# Reshaping an antibody interface against a BMC domain protein

The target is a bacterial BMC domain-containing protein, from the family that builds microcompartment shells. Its site spans a face of β-strands, an adjoining loop and a short helical stretch near the C-terminus.

Target sequence: MNEALGMVETYGAVGVVEASDAMVKAADVRLVGKVNVGAGIVTTFVRGDVAAVKAATDAGAAAAQRVGELRSVHVIPRPASEIEKILP

The binder is an antibody Fv with a heavy chain (HC) and a light chain (LC). Numbering is sequential along each chain.

Starting design: VH: QVQLVQSGAEVKKPGSSVKVSCKASGGTLSLYLVHWVRQAPGQGLEWMGGIFPITGTTDYNQRFKGRVTITADESTSTAYMELSSLRSEDTAVYYCARDGELVDSGSVMAYWGQGTLVTVSS VL: DIVMTQTPLSLSVTPGQPASISCRSSQSVLDSDGDTYLHWYLQKPGQSPQLLIYFVSNRYSGVPDRFSGSGSGTDFTLKISRVEAEDVGVYYCMQNIQFPFTFGQGTKLEIK

Predicted complex (target, then binder):
């Protein structure tokens, strides 16, 4: 089974909370973690089938954008096996 | 267990460019911020910038005025730092560093390369 | 930029005695989620920097328990309860609450 990986990167904690909440409400995805790189820049990650992940990341990006904190959005439909080992 | 191995020392002339590589073994760079930090002879540490390889986003210390370009190649687990328009004051040891494991130190430079001496002289 | 100011800049200690290094930031390094983005590094002679303490008081893997960190707001301290010969080097505090990330000037620790 090959789950897609979705990401929303934000400039702050408020943005990451808003994005994460919106993503899990918008589609059947699960939050699998977040990575903080300092300076308030945080990326939140979701997993699910490709359609669900695309819908979730669209909703998460919109939520982060409304608070002016969206930095980037990325979807990987078939993540490499090395990435699978790092994420839950 | 993660080891960062950097490219060898270089001697450059003013006005030229240098590109230093940083290859990870025993781990990955993808989900971790990779930093570049320099140290001029007898001086302290100066953060130059970093890249988050999975998103490709970069952040730079504006002190370098766009002379620094940081890239990463996920397929080879290698990050690069290019410094252009070299000046004599750019003579320094250049370190790469990766953030710690997510379940450990997290967003803190935990793994360091051995350093690359770049000498800029006429 | 956040300026990190260390005192003293040089420290000479008799083996077995305690040492204390102060770091002051020009701005708070406390994030809105309650984490304090202040870390300590040691650079032994001829070596790359190594992480000692992260988020004020957490010892990194392999760091002896004679090292401890404390502080809040803008004032932070690294303590070595009993200095050993292997502790010689330059100690740096560092903040990553905002770009650019900045280090203190360093504190050189030597053995008397």
């Amino acid at each position: 089974m090959n789950e897609a990986l979705g990401m929303v990167e934000t400039y702050g904690a408020v943005g990451v909370v808003e994005a994460s909440d919106a993503m899990v409400k918008a589609a059947d995805v699960r939050l699998v973690g977040k990575v903080n790189v300092g300076a308030g820049i945080v990326t939140t990650f979701v997993r699910g089938d490709v359609a669900a992940v695309k819908a979730a990341t669209d909703a998460g990006a919109a939520a982060a954008q409304r608070v002016g904190e969206l930095r980037s959005v990325h979807v990987i439909p078939r993540p490499a096996s090395e990435i699978e080992k790092i994420l839950p | 267990q993660v080891q960062l191995v950097q490219s060898g020392a270089e001697v450059k002339k003013p006005g030229s460019s240098v590109k230093v590589s940083c290859k990870a073994s025993g781990g990955t760079l993808s989900l971790y911020l990779v930093h570049w930090v320099r140290q001029a002879p007898g001086q302290g540490l100066e953060w130059m910038g970093g890249i988050f390889p999975i998103t490709g986003t970069t952040d730079y210390n504006q002190r370098f005025k766009g002379r620094v370009t940081i890239t990463a190649d996920e397929s080879t687990s290698t990050a690069y730092m290019e410094l252009s328009s070299l000046r004599s004051e750019d003579t320094a040891v250049y370190y790469c560093a990766r953030d710690g494991e997510l379940v450990d130190s997290g967003s803190v430079m935990a793994y360091w390369g051995q350093g690359t001496l770049v000498t800029v002289s006429s | 930029d956040i300026v990190m100011t260390q005192t003293p800049l040089s420290l000479s200690v008799t083996p077995g005695q305690p040492a204390s290094i102060s770091c002051r930031s020009s701005q708070s390094v406390l994030d809105s989620d309650g984490d304090t983005y202040l870390h300590w590094y040691l650079q032994k002679p001829g070596q790359s920097p190594q992480l000692l303490i992260y988020f004020v008081s957490n010892r990194y893997s392999g760091v002896p328990d004679r090292f401890s960190g404390s502080g809040s707001g803008t004032d932070f301290t690294l303590k070595i309860s009993r200095v050993e010969a292997e502790d010689v080097g330059v100690y740096y505090c560092m903040q990553n609450i905002q770009f650019p990330f900045t280090f203190g000037q360093g504190t050189k620790l030597e053995i008397k």

Every structure and binding effect here is a model's estimate, and none has been measured. Each candidate is made from, and compared with, the best design so far, called the incumbent.

At the start, HC L33, F52 and L102 cover the target's V35 and V37, while HC L31 and I54 meet neighbouring hydrophobic residues. HC T57, T58 and D59 engage the charged pair formed by target E9 and R71. The LC meets target N36 and the loop around A39.

## Candidate 1: HC L33E, LC Y37V and LC F99A

Introduce these three swaps and what you get is a predicted decline in binding. In the incumbent, HC L33 rests on target V37, LC Y37 hydrogen-bonds to target N36, and LC F99 covers target A39 and I41.

The model cannot place the candidate reliably. A charge beside a valine and the loss of two aromatic rings are all plausible costs, but their effects cannot be separated.

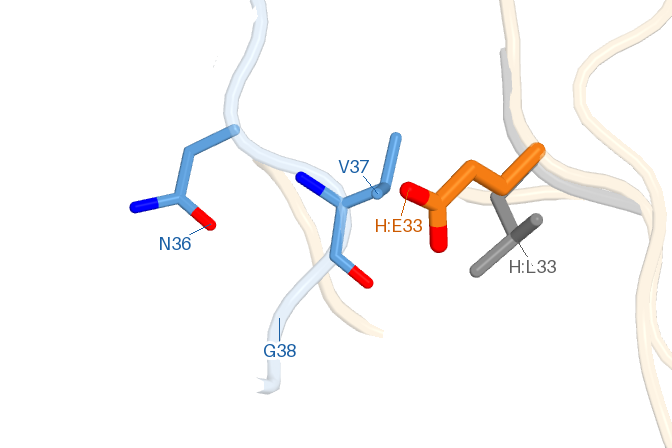
HC L33E is laid onto the earlier design's pose beside target N36, V37 and G38, with the old side chain gray, the new one orange and the target's residues blue. In every panel, a dashed line is a polar contact in that particular model; the discussion ignores those that don't recur across predictions.

## Candidate 2: LC I97T

Once LC I97T is introduced, the Fv is predicted to become a tighter binder. Both side chains only graze target A39 and G40, so direct contact does not explain the gain.

Elsewhere, HC T55 gains contact and a backbone hydrogen bond with target H74, and LC D33 gains a hydrogen bond to target N36. The smaller, more polar threonine may let the Fv settle differently. This candidate becomes the incumbent.

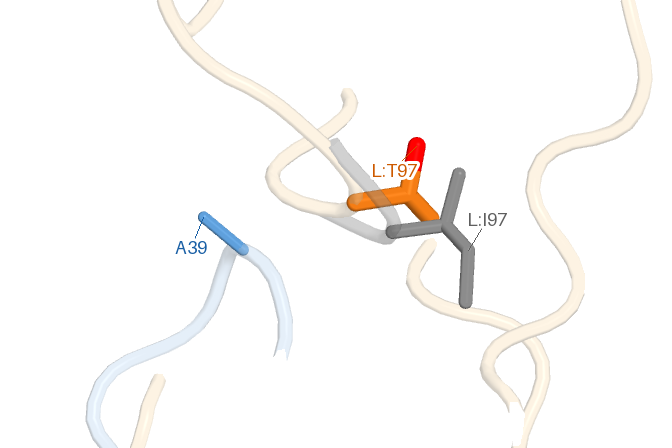
LC I97T is shown beside target A39.

## Candidate 3: HC L102F

With HC L102F, the modelled association with the target seems to deteriorate. The ring in CDR-H3 keeps leucine's contact with target V35 and also reaches P88. However, HC T55 loses its hold on target H74, and HC T58 loses its backbone hydrogen bond to target R71. In this setting, making room for the ring may displace CDR-H2.

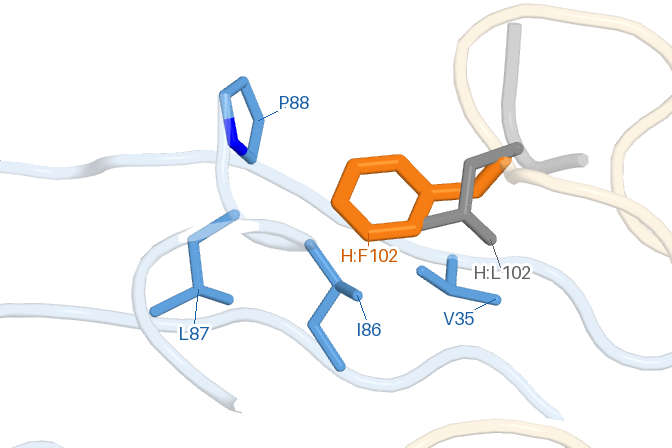
HC L102F is shown with target V35, I86, L87 and P88.

## Candidate 4: HC F52W

For HC F52W, the model expects binding to hold about level. The larger ring in CDR-H2 keeps target V37, gives up V35, and reaches E9 and T43. HC L31 trades target F45 and L87 for E82 and I83, and the backbone hydrogen bond to target H74 passes from HC T55 to HC I54. These exchanges appear to cancel, and the incumbent stays.

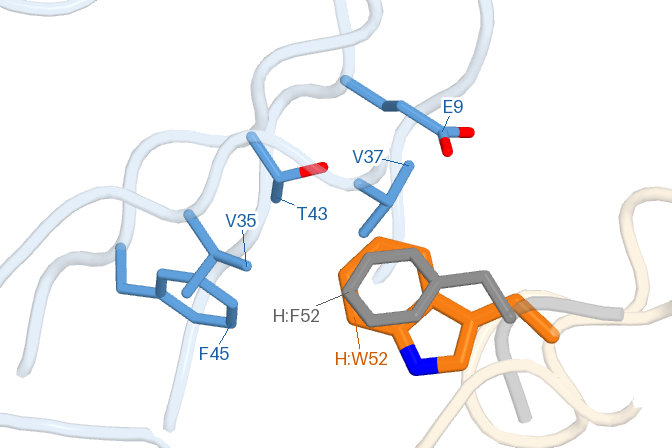
HC F52W is shown with target E9, V35, V37, T43 and F45.

## Candidate 5: HC T57Y, T58D and L102M

Together, these swaps are a large predicted loss for binding. In the incumbent, HC T57 hydrogen-bonds to target E9, the HC T58 backbone bonds to target R71, and HC L102 touches target V35. No dependable complex emerges for the candidate. Disruption around target E9 and R71 is a reasonable guess, though the methionine may contribute.

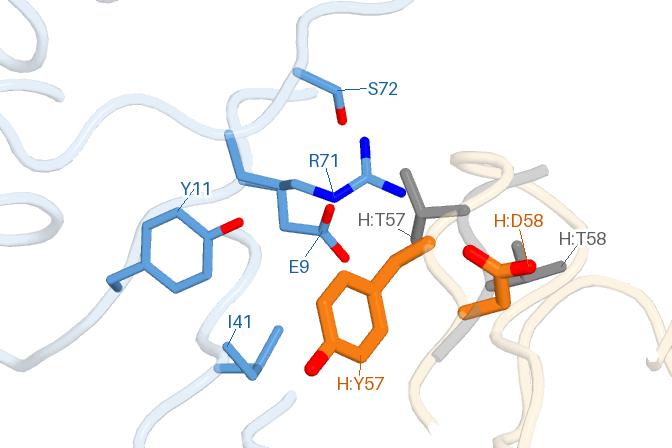
HC T57Y and T58D are shown with target E9, Y11, I41, R71 and S72.

## Candidate 6: LC D33L

The CDR-L1 swap LC D33L greatly weakens predicted binding. Aspartate accepts a hydrogen bond from target N36, which leucine's side chain cannot do despite its similar size. The candidate's placement is uncertain, but this single swap suggests that the position needs a polar partner for the asparagine.

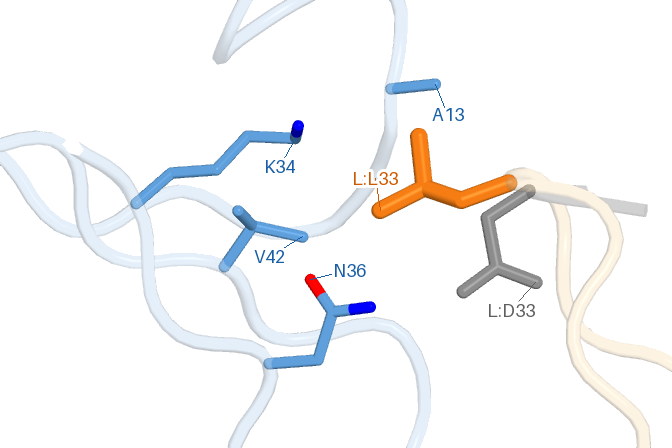
LC D33L is shown with target A13, K34, N36 and V42.

## Candidate 7: HC S30P

Introduce HC S30P and predicted binding declines. The serine in CDR-H1 lies against target I83, whereas proline makes no lasting contact. HC T55 also loses its backbone hydrogen bond to target H74. Proline restricts the backbone and may bend this loop away from a useful shape.

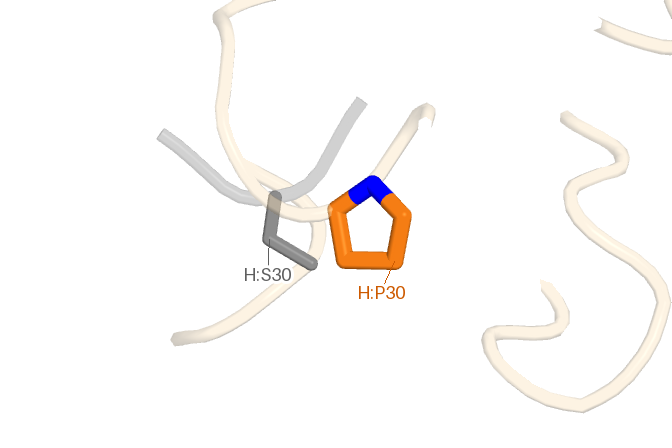
HC S30P is shown with the old binder laid onto the new pose and no target residue near enough to draw.

## Candidate 8: HC I54F, LC Y37L and LC F99V

Once these swaps are introduced, the Fv is expected to become a much weaker binder. In the incumbent, HC I54 fits against target M7 and I76. LC Y37 bonds to target N36 and touches G38, while LC F99 covers target A39 and I41.

The model finds no convincing arrangement for the candidate. The replacements are all hydrophobic, so altered shape or the missing tyrosine hydroxyl may be responsible.

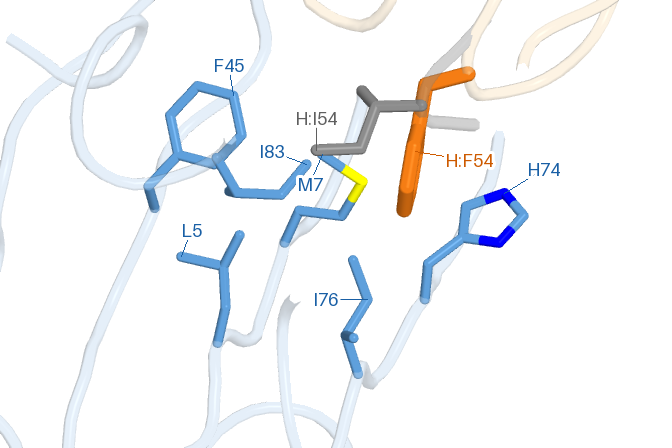
HC I54F is shown with target L5, M7, F45, H74, I76 and I83.

## Candidate 9: HC L31I, LC N96S and LC F101L

With these swaps, the computed association seems to deteriorate sharply. Beforehand, HC L31 meets target F45, I86 and L87. LC N96 shares a backbone-to-backbone hydrogen bond with target A39, and LC F101 lies over target G38 and A39.

The new contacts cannot be assigned with confidence. A flat ring may suit the exposed glycine and alanine better than leucine does, but no swap here is tested alone.

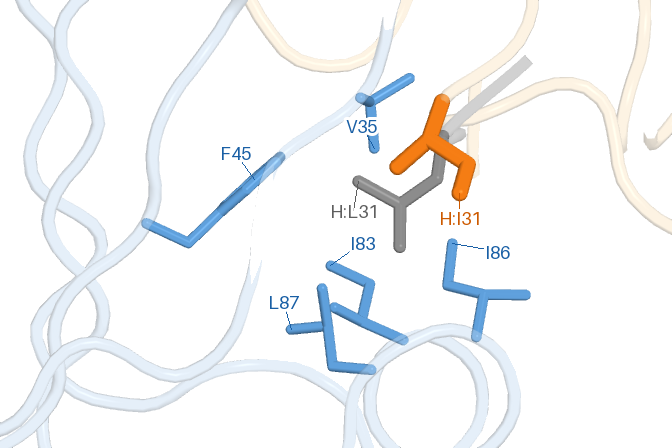
HC L31I is shown with target V35, F45, I83, I86 and L87.

## Candidate 10: HC T58Y, HC D59E and LC T97I

For this combination, the model expects binding to fall steeply. The incumbent holds target R71 through the HC T58 backbone and a salt bridge from HC D59. Glutamate keeps the charge but lengthens the side chain, which may spoil that geometry. LC T97I also undoes the earlier favourable swap. Without a trustworthy bound structure, the cause remains open.

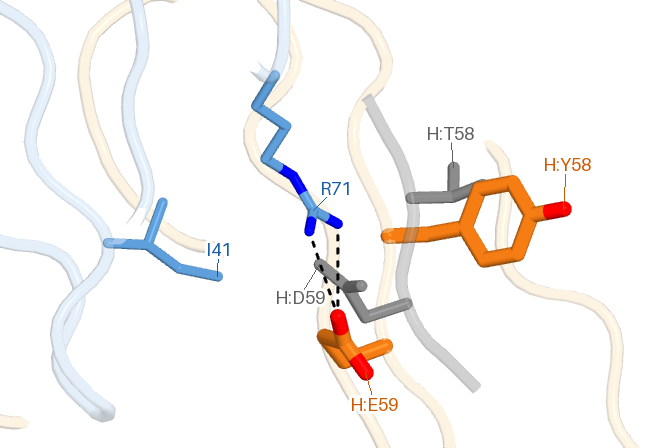
HC D59E and T58Y are shown with target I41 and R71.

## Candidate 11: HC S107H

HC S107H is a predicted loss for binding. The serine in CDR-H3 hydrogen-bonds to the backbone of target N36, while histidine instead leans on target V35. A small hydroxyl can probably approach the strand's backbone in a way that the ring cannot.

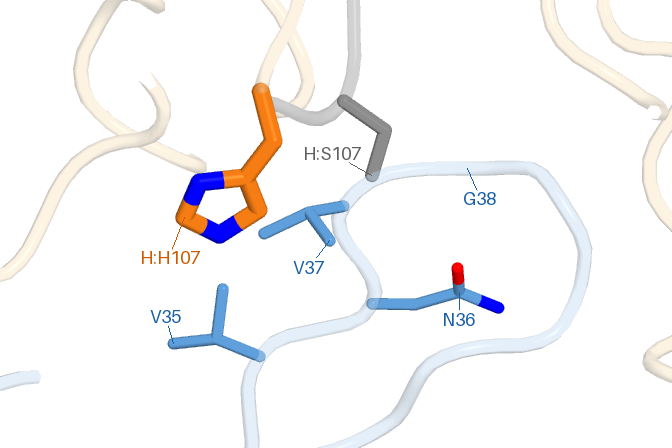
HC S107H is shown with target V35, N36, V37 and G38.

## Candidate 12: HC L33Y, F52W and L102F

Spread across the three HC CDRs, these swaps strengthen predicted binding. HC Y33 retains the contact with target V37, and HC W52 adds target T43 to V35 and V37. HC F102 extends from target V35 to V37 and I86.

LC D31 gains a hydrogen bond to target N36. HC L31 exchanges target F45 and L87 for I83, and HC T55 loses its backbone bond to target H74.

On the same incumbent, HC F52W alone is neutral and HC L102F alone is unfavourable. The rings may therefore fit cooperatively around the valines, although HC L33Y is never tested alone and its share is unknown. All three swaps pass into the new incumbent.

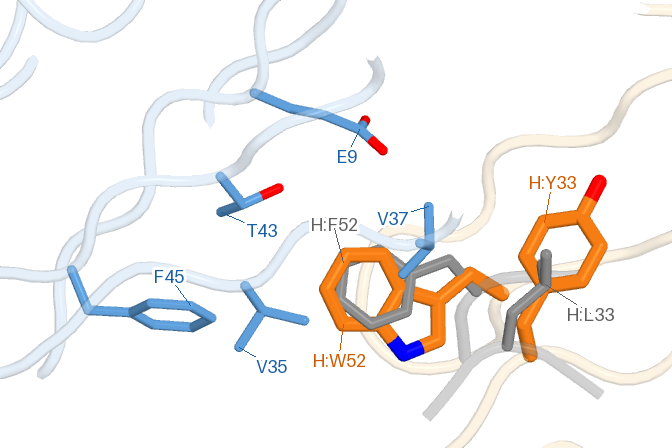
HC F52W and L33Y are shown with target E9, V35, V37, T43 and F45.

## Candidate 13: HC S107R

Introduce HC S107R and the result is a decline in computed binding. In this incumbent, the serine touches target V37 and hydrogen-bonds to its backbone. Arginine gives up both interactions to lie against target N36, while LC Y37 loses its packing there. As with histidine, a larger side chain appears to be a poor trade for a bond to the backbone.

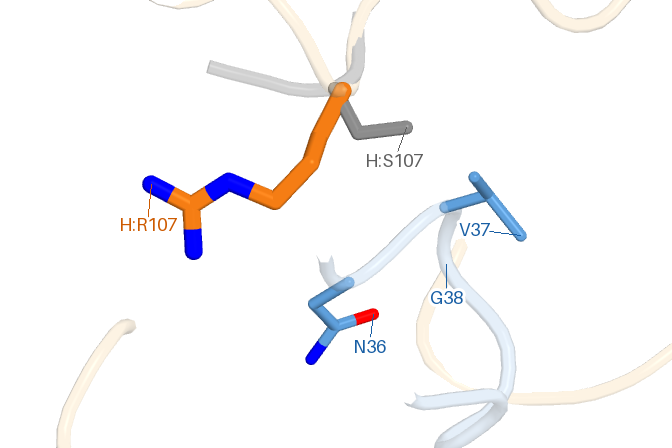
HC S107R is shown with target N36, V37 and G38.

## Candidate 14: HC F102Y

Once HC F102Y is introduced, the Fv becomes a tighter binder in the model. Both rings contact target V35, V37 and I86, so the contacts do not explain the difference. The hydroxyl may suit a partly exposed position while preserving the aromatic fit. The tyrosine is carried forward in the new incumbent.

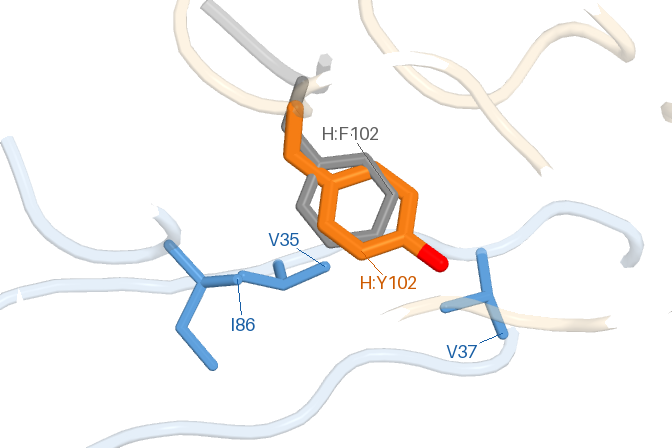
HC F102Y is shown with target V35, V37 and I86.

## Candidate 15: HC G106P

With HC G106P, the predicted association seems to deteriorate. Neither residue makes a persistent target contact, so the cause is probably indirect. Glycine permits backbone angles that proline forbids, and CDR-H3 may need that freedom next to HC S107.

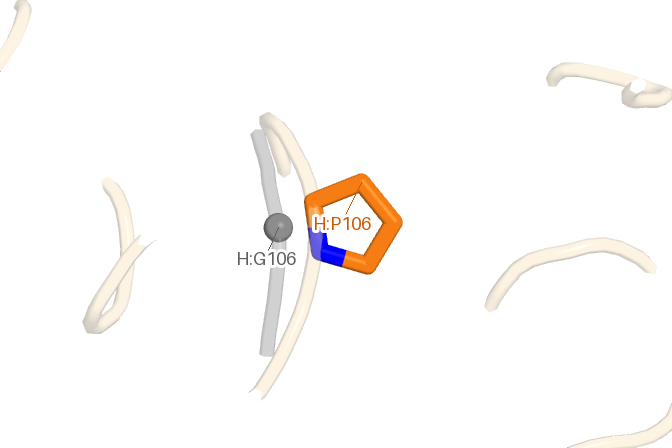
HC G106P is shown with no target residue near enough to draw.

## Candidate 16: HC T57Y

For HC T57Y, the model expects binding to fall. Threonine hydrogen-bonds to both target E9 and R71. Tyrosine lies along target R71 and S72 and bonds to the R71 backbone, but loses the link to E9. Its hydroxyl probably sits too far out to bridge the charged pair.

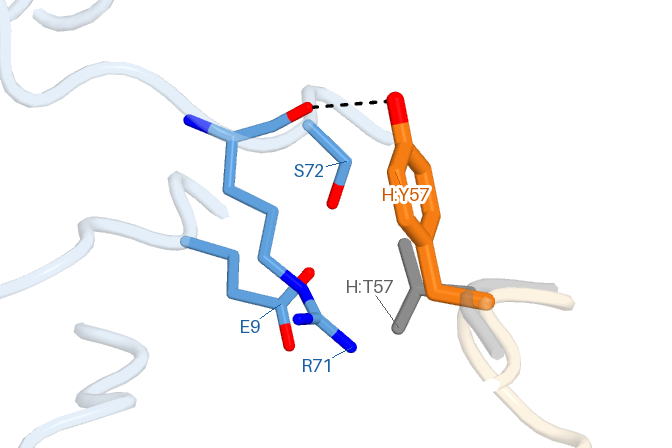
HC T57Y is shown with target E9, R71 and S72.

## Candidate 17: HC L29F, V103Y and G106P

This set of swaps is a loss for modelled binding. HC positions 29 and 106 have no stable target contact before or after. HC V103 skims target K85 through P88, whereas tyrosine brushes only K85 and L87. HC L31 also loses contact with target E82. The proline is unfavourable alone and may account for the decline, leaving the other swaps' effects unresolved.

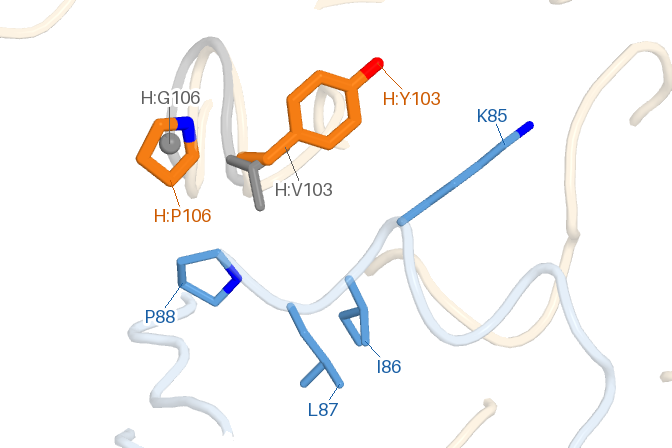
HC V103Y and G106P are shown with target K85, I86, L87 and P88.

## The final design: HC L33Y, F52W and L102Y with LC I97T

Candidate 14 is the best overall. It is predicted to bind far better than the starting design, and its interface is modelled with confidence.

Final design: VH: QVQLVQSGAEVKKPGSSVKVSCKASGGTLSLYYVHWVRQAPGQGLEWMGGIWPITGTTDYNQRFKGRVTITADESTSTAYMELSSLRSEDTAVYYCARDGEYVDSGSVMAYWGQGTLVTVSS VL: DIVMTQTPLSLSVTPGQPASISCRSSQSVLDSDGDTYLHWYLQKPGQSPQLLIYFVSNRYSGVPDRFSGSGSGTDFTLKISRVEAEDVGVYYCMQNTQFPFTFGQGTKLEIK

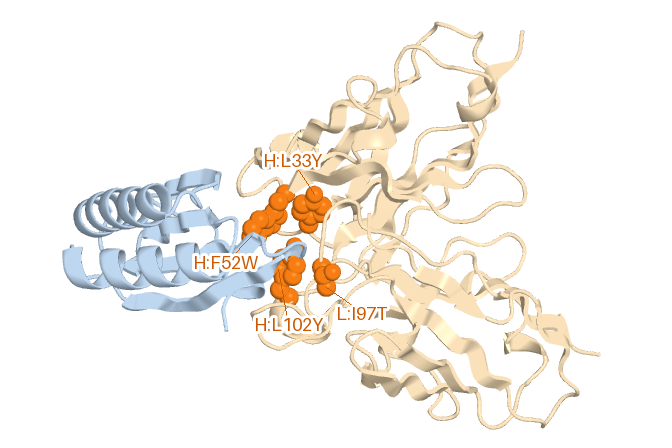
The whole final complex shows the target in pale blue and the binder in pale orange, with side chains that differ from the start as orange spheres.

## What this target wants from a binder

Over target V35 and V37, the predictions favour aromatic side chains as a group: HC Y33, W52 and Y102. Beside them, the best design keeps aliphatic HC L31 against the helix at target I83 and I86, and HC I54 against target M7 and I76.

Around this hydrophobic centre, they favour well-placed polar groups. LC D31, D33 and Y37 hydrogen-bond to target N36, and the small HC S107 reaches its backbone. HC T57 bridges target E9 and R71, while HC D59 pairs with the arginine. At the target's A39 loop, LC F99 and F101 supply rings and LC N96 supplies a backbone bond, with threonine preferred to isoleucine at LC 97.

The predictions discourage bulky residues at HC 57 and 107, a hydrophobic replacement for LC D33, and proline at HC 30 or 106. Every candidate that removes LC interface rings also fares worse, although each carries other swaps. Added contact is generally a poor bargain when it costs that residue its own hydrogen bond, and a larger ring is best judged together with its neighbours.